Shaping a nanobody against CutA

The target is CutA, a bacterial divalent-cation tolerance protein: MSEHYVLFITTGSKEEADKISRGLVEDKLAFCVNAIPGIQSTYYWEGKIHVDEEFLLIVKTRKDRYDALETWVKINHSYEVPEIIALPIEQGLPAYLSGIDDWVTKKE

The starting binder is a nanobody: EVQLVESGGGQVETGGSLRLSCQASGSPFSDYVMAWFRQRPGKEREFVATINRDGDIPTYGSSVKGRFTISRDNAKSTVYLQMNSLKPEDTAVYYCYADLGLYSSWGQGTQVTVSS

The predicted pose of the binder on its target:
């Protein structure tokens, strides 16, 4: 099975997107985070349909870092139930995948 | 629900060591991802370390740079944080955290003070 995950996380503001993106990389929970502004989110919550502008974070890490990453995001995200979903990376450039491994498993 | 009790905090000189423990009760300990966070005076809560359910995959925050070691003993329902080469910047309240997906629990915290 795949050793690497791509995750999707949504945030409601640029400030939060920046905080989460930086924190995940600095704490070696992710190798790279792309932040996409200006997404439109349509969702059902508390009996109503909502439409909001949000940020989408695309996060690359190892499968075995998922639990730690999820825990970190739950504590640092403003939403009580943040969107955090993961897909396995089926294939990737070997040098890029090695970069993920090197960063998140670095022991210093 | 799981209940968490930290111990091992105290005052220590720069360069010293402390070992924190977090005793869990109330639910199967082996089902939880366990973590340590800390809150320094006037700062936001900071990630310190996590350990997976089996105890074989630790992760660490950048600020502890190989000085801290997290481990767990599932038979004793205990997670540990060994803190070596302590610096004044490590002064904080250290919190144990248990994560079971939809449920989570915090300990009450234990104070660590590192003097110059």
């Amino acid at each position: 099975m795949s050793e690497h995950y791509v995750l999707f996380i949504t945030t409601g503001s640029k400030e939060e997107a920046d905080k989460i993106s930086r924190g995940l990389v600095e704490d070696k929970l992710a190798f790279c985070v792309n932040a996409i502004p200006g997404i439109q989110s349509t969702y059902y919550w508390e009996g109503k349909i909502h439409v909001d502008e949000e940020f989408l974070l695309i996060v690359k890490t190892r499968k075995d870092r998922y639990d730690a990453l999820e825990t970190w995001v739950k504590i640092n995200h403003s939403y009580e139930v943040p969107e955090i979903i993961a897909l396995p990376i089926e294939q990737g450039l070997p040098a890029y995948l090695s970069g993920i491994d090197d960063w998140v498993t670095k022991k210093e | 629900e799981v209940q968490l009790v930290e111990s091992g905090g105290g005052q220590v000189e720069t360069g010293g060591s402390l070992r924190l423990s977090c005793q869990a009760s109330g639910s199967p300990f082996s089902d939880y991802v366990m973590a340590w966070f800390r809150q320094r005076p006037g700062k936001e809560r900071e990630f310190v370390a996590t350990i997976n359910r089996d105890g074989d995959i630790p992760t660490y925050g950048s600020s502890v740079k190989g000085r801290f070691t997290i481990s767990r003993d599932n038979a004793k329902s205990t997670v540990y944080l060994q803190m070596n080469s302590l610096k004044p910047e490590d002064t904080a309240v250290y919190y144990c955290y248990a994560d079971l997906g939809l449920y989570s629990s915090w300990g009450q915290g234990t104070q660590v003070t590192v003097s110059s």

The site is mostly helical, spanning target Asp64 to Asn76 and a neighbouring patch around Asp27. Numbering runs sequentially along each chain, not by an antibody scheme. All structures and binding effects here are computed, not measured. Each trial mutates the running best, initially the starting binder, and is compared with it.

Q: What do Ile57 to Phe and Tyr97 to Phe do to affinity?

A: They lower predicted affinity. Originally, Ile57 in CDR2 rests against target Asp64, and Tyr97 in CDR3 against target Thr71 and Ile75. The variant has no reliable pose, so the cause is unclear.

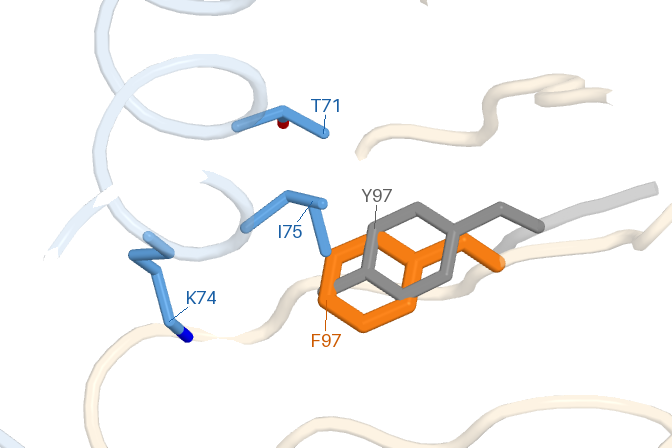
Tyr97 to Phe near target Thr71, Lys74 and Ile75, with the old side chain gray, the new orange and the target blue. Throughout, dashed lines are the polar contacts of just the one model drawn; a bond that most other predictions lack is treated as absent in the text.

Q: How do Asp99 to Asn and Gly101 to His affect the favourability of binding?

A: It goes up in the model, and both CDR3 mutations are kept. Asp99 forms a salt bridge with target Lys74 but sits near negative Glu70. Neutral Asn hydrogen-bonds to both and still to Thr71, plausibly relieving repulsion. His101 keeps glycine's backbone bond to Lys74 and adds a hydrogen bond to Glu70.

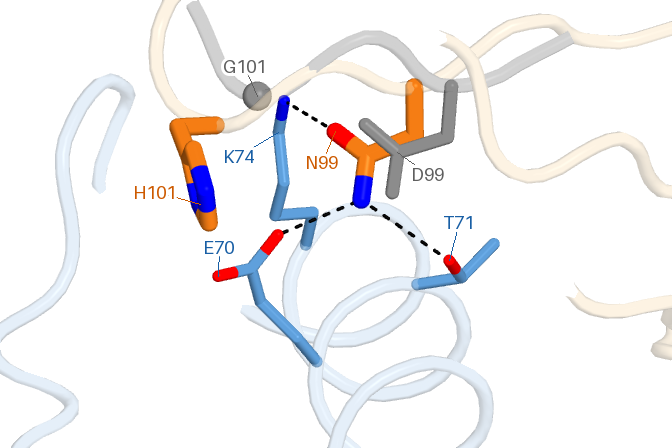
Asp99 to Asn and Gly101 to His beside target Glu70, Thr71 and Lys74.

Q: With Thr59 to His and Leu102 to Phe, is binding predicted to drop?

A: No, it's predicted to rise, and both carry forward. In CDR2, Thr59 only packs against target Leu29 and Ala68. The larger His also reaches target Lys28 and Arg65, hydrogen-bonding to Arg65 and the backbone of Asp27 and Lys28. In CDR3, Phe102 loses leucine's contact with target Val81, making His59 the likelier contributor.

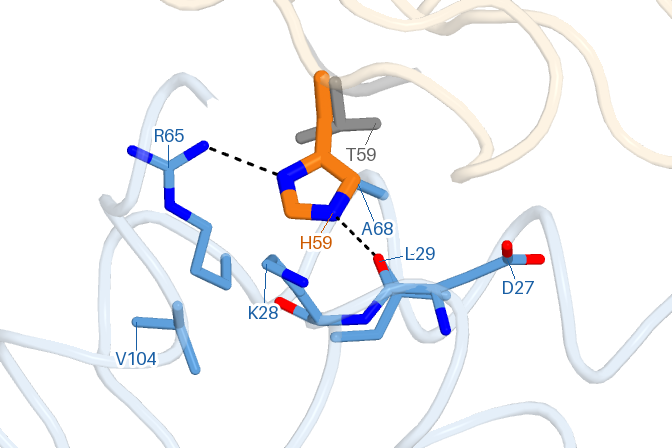
Thr59 to His among target Asp27, Lys28, Leu29, Arg65, Ala68 and Val104.

Q: Suppose we introduce Tyr97 to Ser and Asn99 to Ile. What happens to binding?

A: It is predicted to weaken greatly, with no dependable pose. Ser offers little surface for target Ile75, and the Ile side chain cannot make Asn99's hydrogen bonds. Either could matter.

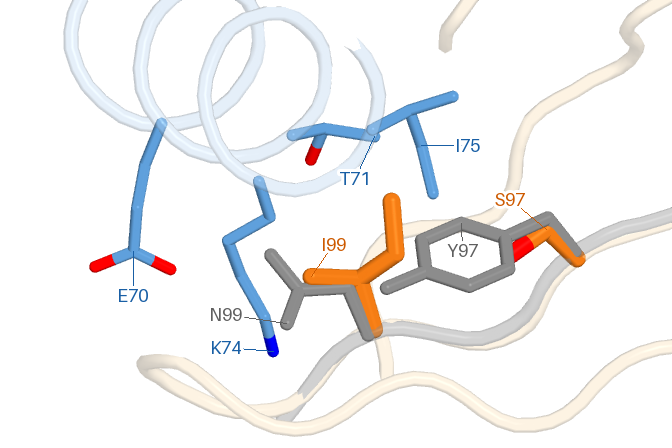
Tyr97 to Ser and Asn99 to Ile, laid onto the earlier pose near target Glu70, Thr71, Lys74 and Ile75.

Q: Would I regret ordering Thr50 to Val with Tyr103 to Arg?

A: Probably; predicted binding gets worse. Val50 in CDR2 preserves packing against target Ala68 and Thr71, and CDR3 position 103 still only grazes target Lys74. Elsewhere, binder Phe37, Pro58 and His59 lose contacts with target Thr71, Arg65 and Ala68 respectively, suggesting a shifted fit.

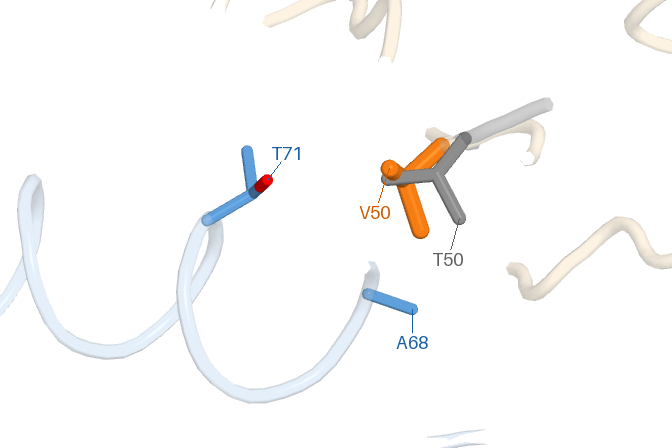
Thr50 to Val beside target Ala68 and Thr71.

Q: Does the variant with Val33 to Leu and Tyr97 to Trp hold on more tightly?

A: Seemingly not; its predicted grip loosens sharply. Val33 in CDR1 normally sits against target Asp67. Both replacements are larger and might crowd the helix, but no trustworthy pose emerges to confirm that.

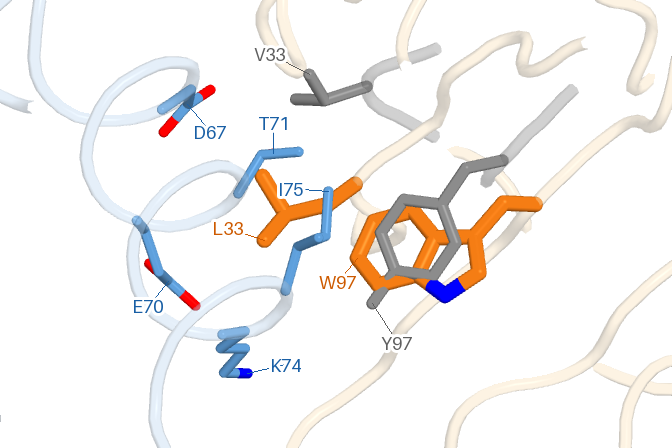
Val33 to Leu and Tyr97 to Trp near target Asp67, Glu70, Thr71, Lys74 and Ile75.

Q: What do Asp56 to Ser and Tyr103 to Ser do to affinity?

A: They raise predicted affinity and join the running best. The contacts don't explain why: before and after, CDR2 position 56 has no lasting contact and position 103 only brushes target Lys74.

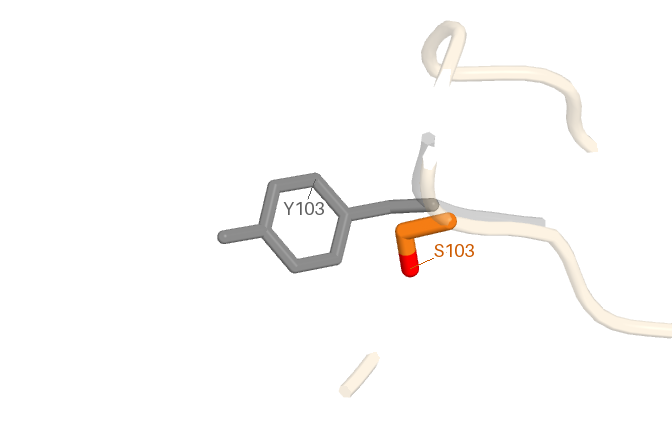
Tyr103 to Ser, with no target residue close enough to draw.

Q: How do Tyr97 to Glu and Ser103 to Gly affect the favourability of binding?

A: It falls steeply in the model, leaving the pose uncertain. Glu would put a charge against hydrophobic target Ile75, while Gly may loosen CDR3.

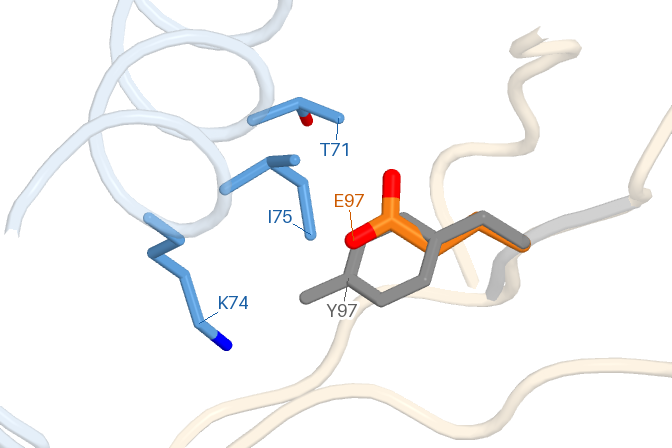
Tyr97 to Glu, laid onto the earlier pose near target Thr71, Lys74 and Ile75.

Q: Assume His59 to Thr and His101 to Ser. Is binding predicted to drop?

A: Yes, by a lot. Thr59 retains only packing with target Ala68, and binder Pro58 loses its backbone bond to target Arg65. Ser101 gives up the bonds to target Glu70 and Lys74, although binder Leu100 picks up a backbone bond to Lys74.

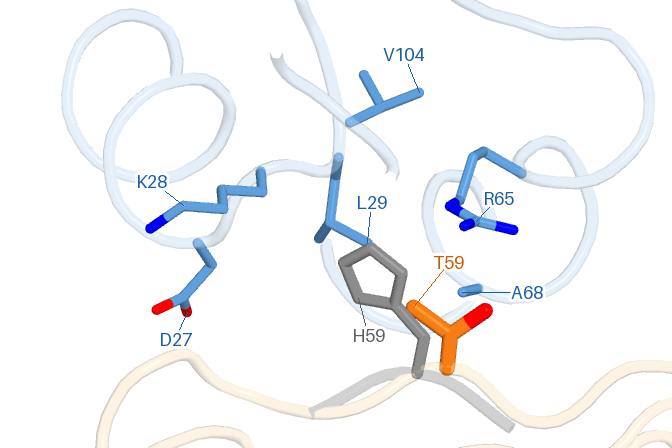
His59 to Thr among target Asp27, Lys28, Leu29, Arg65, Ala68 and Val104.

Q: What would Asn99 to Ser and His101 to Lys do to binding?

A: It is expected to weaken substantially. The shorter Ser99 bonds to target Lys74 but no longer to Glu70 or Thr71. Lys101 makes no stable contact, so positive charge alone seems a poor substitute for histidine's bond to Glu70.

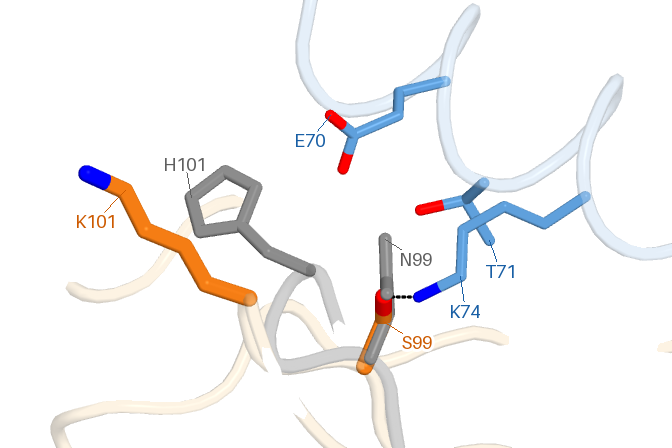
Asn99 to Ser and His101 to Lys near target Glu70, Thr71 and Lys74.

Q: Is Val33 to Thr with His59 to Thr an order I'd regret?

A: Probably; predicted binding gets much worse. Thr33 still meets target Asp67, but binder Arg53 loses its salt bridge to that residue. Thr59 sheds histidine's hydrogen bonds and touches only target Leu29.

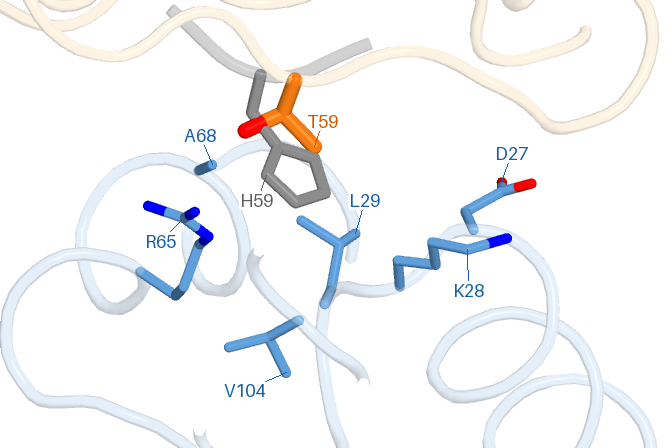
His59 to Thr beside target Asp27, Lys28, Leu29, Arg65, Ala68 and Val104.

Q: Do His59 to Asp and Asn99 to Gln tighten the hold?

A: Seemingly not; the modelled hold is far weaker, with no settled pose. Asp59 would bring negative charge near target Asp27, and Gln's extra carbon may misplace the amide that bonds to target Glu70, Thr71 and Lys74.

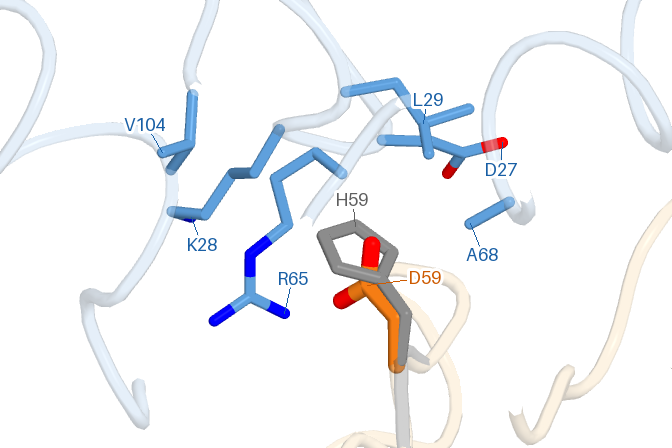
His59 to Asp, laid onto the earlier pose near target Asp27, Lys28, Leu29, Arg65, Ala68 and Val104.

Q: What do Ala35 to Leu and Asn52 to Tyr do to affinity?

A: They lower predicted affinity sharply. Ala35 in CDR1 and Asn52 in CDR2 only skim target Thr71 and Asp67, respectively. Light contact need not mean spare room, though without a reliable pose crowding remains a guess.

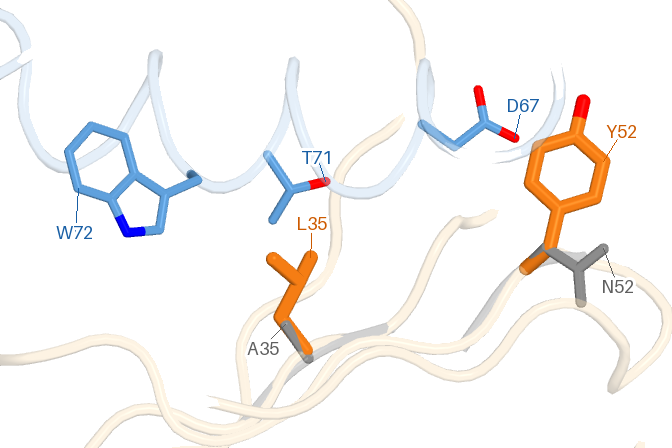
Ala35 to Leu and Asn52 to Tyr, laid onto the earlier pose near target Asp67, Thr71 and Trp72.

Q: How do Thr50 to Ile and Arg53 to Gly affect the favourability of binding?

A: It drops a long way in the model, and the pose is unresolved. Gly53 cannot form CDR2's salt bridge to target Asp67. Ile50, like Val earlier, lacks threonine's hydroxyl, and it also adds bulk beside target Ala68 and Thr71.

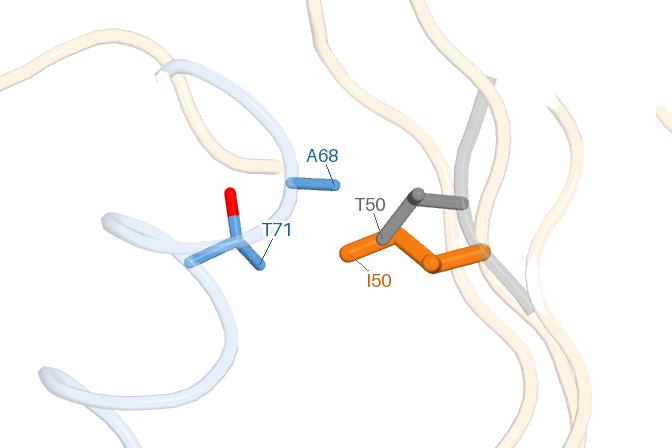
Thr50 to Ile near target Ala68 and Thr71.

Q: With Ile57 to Val and His59 to Thr, is binding predicted to drop?

A: Yes, steeply. The shorter Val57 trades packing against target Asp64 for glancing contact. Thr59 still meets target Leu29 and Ala68, but histidine's hydrogen bonds are gone.

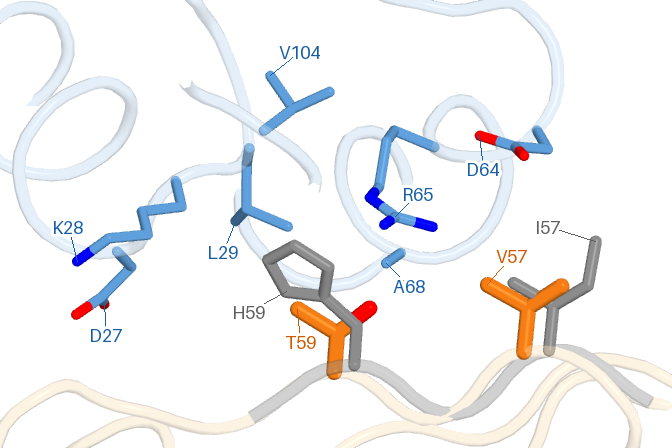
Ile57 to Val and His59 to Thr near target Asp27, Lys28, Leu29, Asp64, Arg65, Ala68 and Val104.

Q: Suppose we introduce His59 to Thr and His101 to Gly. What happens to binding?

A: It is predicted to weaken greatly with these starting residues restored. Gly101 keeps the backbone bond to target Lys74 but loses Glu70, and Thr59 touches only target Ala68. Every return to Thr59 also costs binder Pro58 its bond to target Arg65, suggesting that His59 helps seat CDR2.

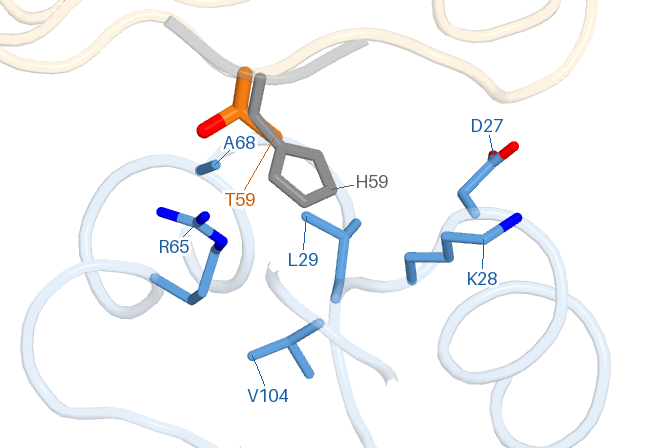
His59 to Thr near target Asp27, Lys28, Leu29, Arg65, Ala68 and Val104.

Q: Would I regret ordering Ala35 to Phe with Asn99 to Phe?

A: Probably; predicted binding is much worse, with no credible pose. Phe35 may crowd target Thr71, and the Phe99 ring cannot replace asparagine's hydrogen bonds.

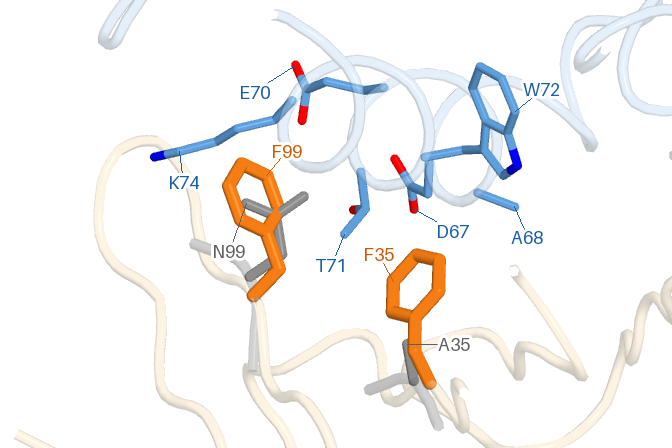
Ala35 to Phe and Asn99 to Phe near target Asp67, Ala68, Glu70, Thr71, Trp72 and Lys74.

Q: Does the variant with Tyr97 to Leu and Leu100 to Asp hold on more tightly?

A: Seemingly yes, in the model, and it becomes the running best. Leu97 lets go of target Thr71 but keeps hydrophobic packing with Ile75. Neither residue at CDR3 position 100 makes steady contact. Binder His101 now packs against target Glu70 and binder Ser104 bonds to target Lys74, while binder Pro58 and Lys65 lose hydrogen bonds. CDR3 may be settling better, through either mutation.

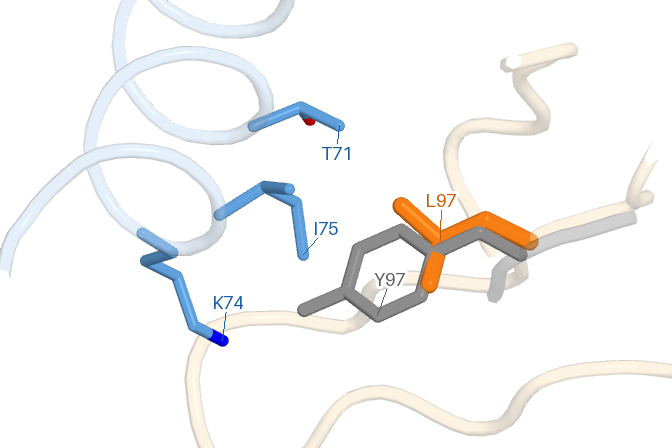
Tyr97 to Leu beside target Thr71, Lys74 and Ile75.

Q: What do Ala35 to Gly and Arg53 to Lys do to affinity?

A: They lower predicted affinity greatly. Gly35 loses alanine's light touch on target Thr71. Lys53 keeps the charge but not the salt bridge to target Asp67, which may need arginine's reach and geometry.

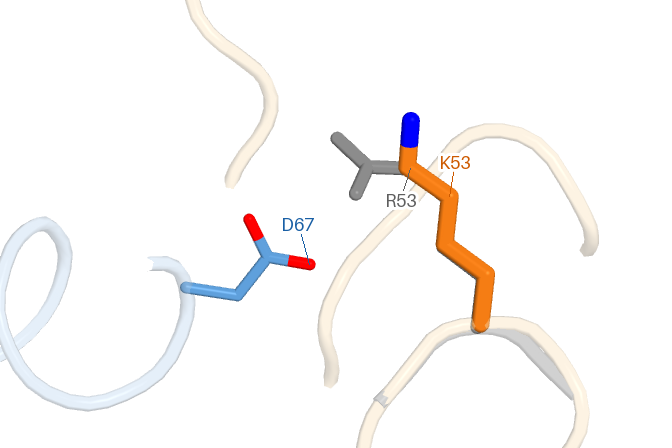
Arg53 to Lys near target Asp67.

The best design overall carries Ser56, His59, Leu97, Asn99, Asp100, His101, Phe102 and Ser103. It has a confidently modelled interface and is predicted to bind far better than the start: EVQLVESGGGQVETGGSLRLSCQASGSPFSDYVMAWFRQRPGKEREFVATINRDGSIPHYGSSVKGRFTISRDNAKSTVYLQMNSLKPEDTAVYYCLANDHFSSSWGQGTQVTVSS

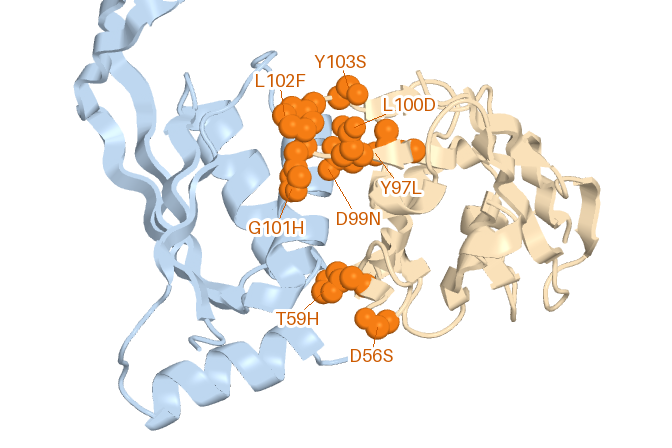
The final complex, with the target pale blue, the binder pale orange and side chains that differ from the start as orange spheres.

The predictions favour polar side chains with the right reach: His59 for target Asp27, Lys28 and Arg65; Asn99 for target Glu70, Thr71 and Lys74; His101 for target Glu70; and Arg53 for target Asp67. Target Ile75 wants hydrophobic cover, supplied by Leu97 with framework Phe37 and Trp106. Binder Val33, Thr50 and Ile57 pack along the same helix, while framework Phe47 meets target Trp72 and framework Glu44 pairs with target Lys19.

The predictions disfavour extra bulk at binder positions 33, 35, 50 and 52, small or charged residues at 97, and replacing Arg53, His59, Asn99 or His101. Since every trial pairs mutations, these single-position preferences remain inferences.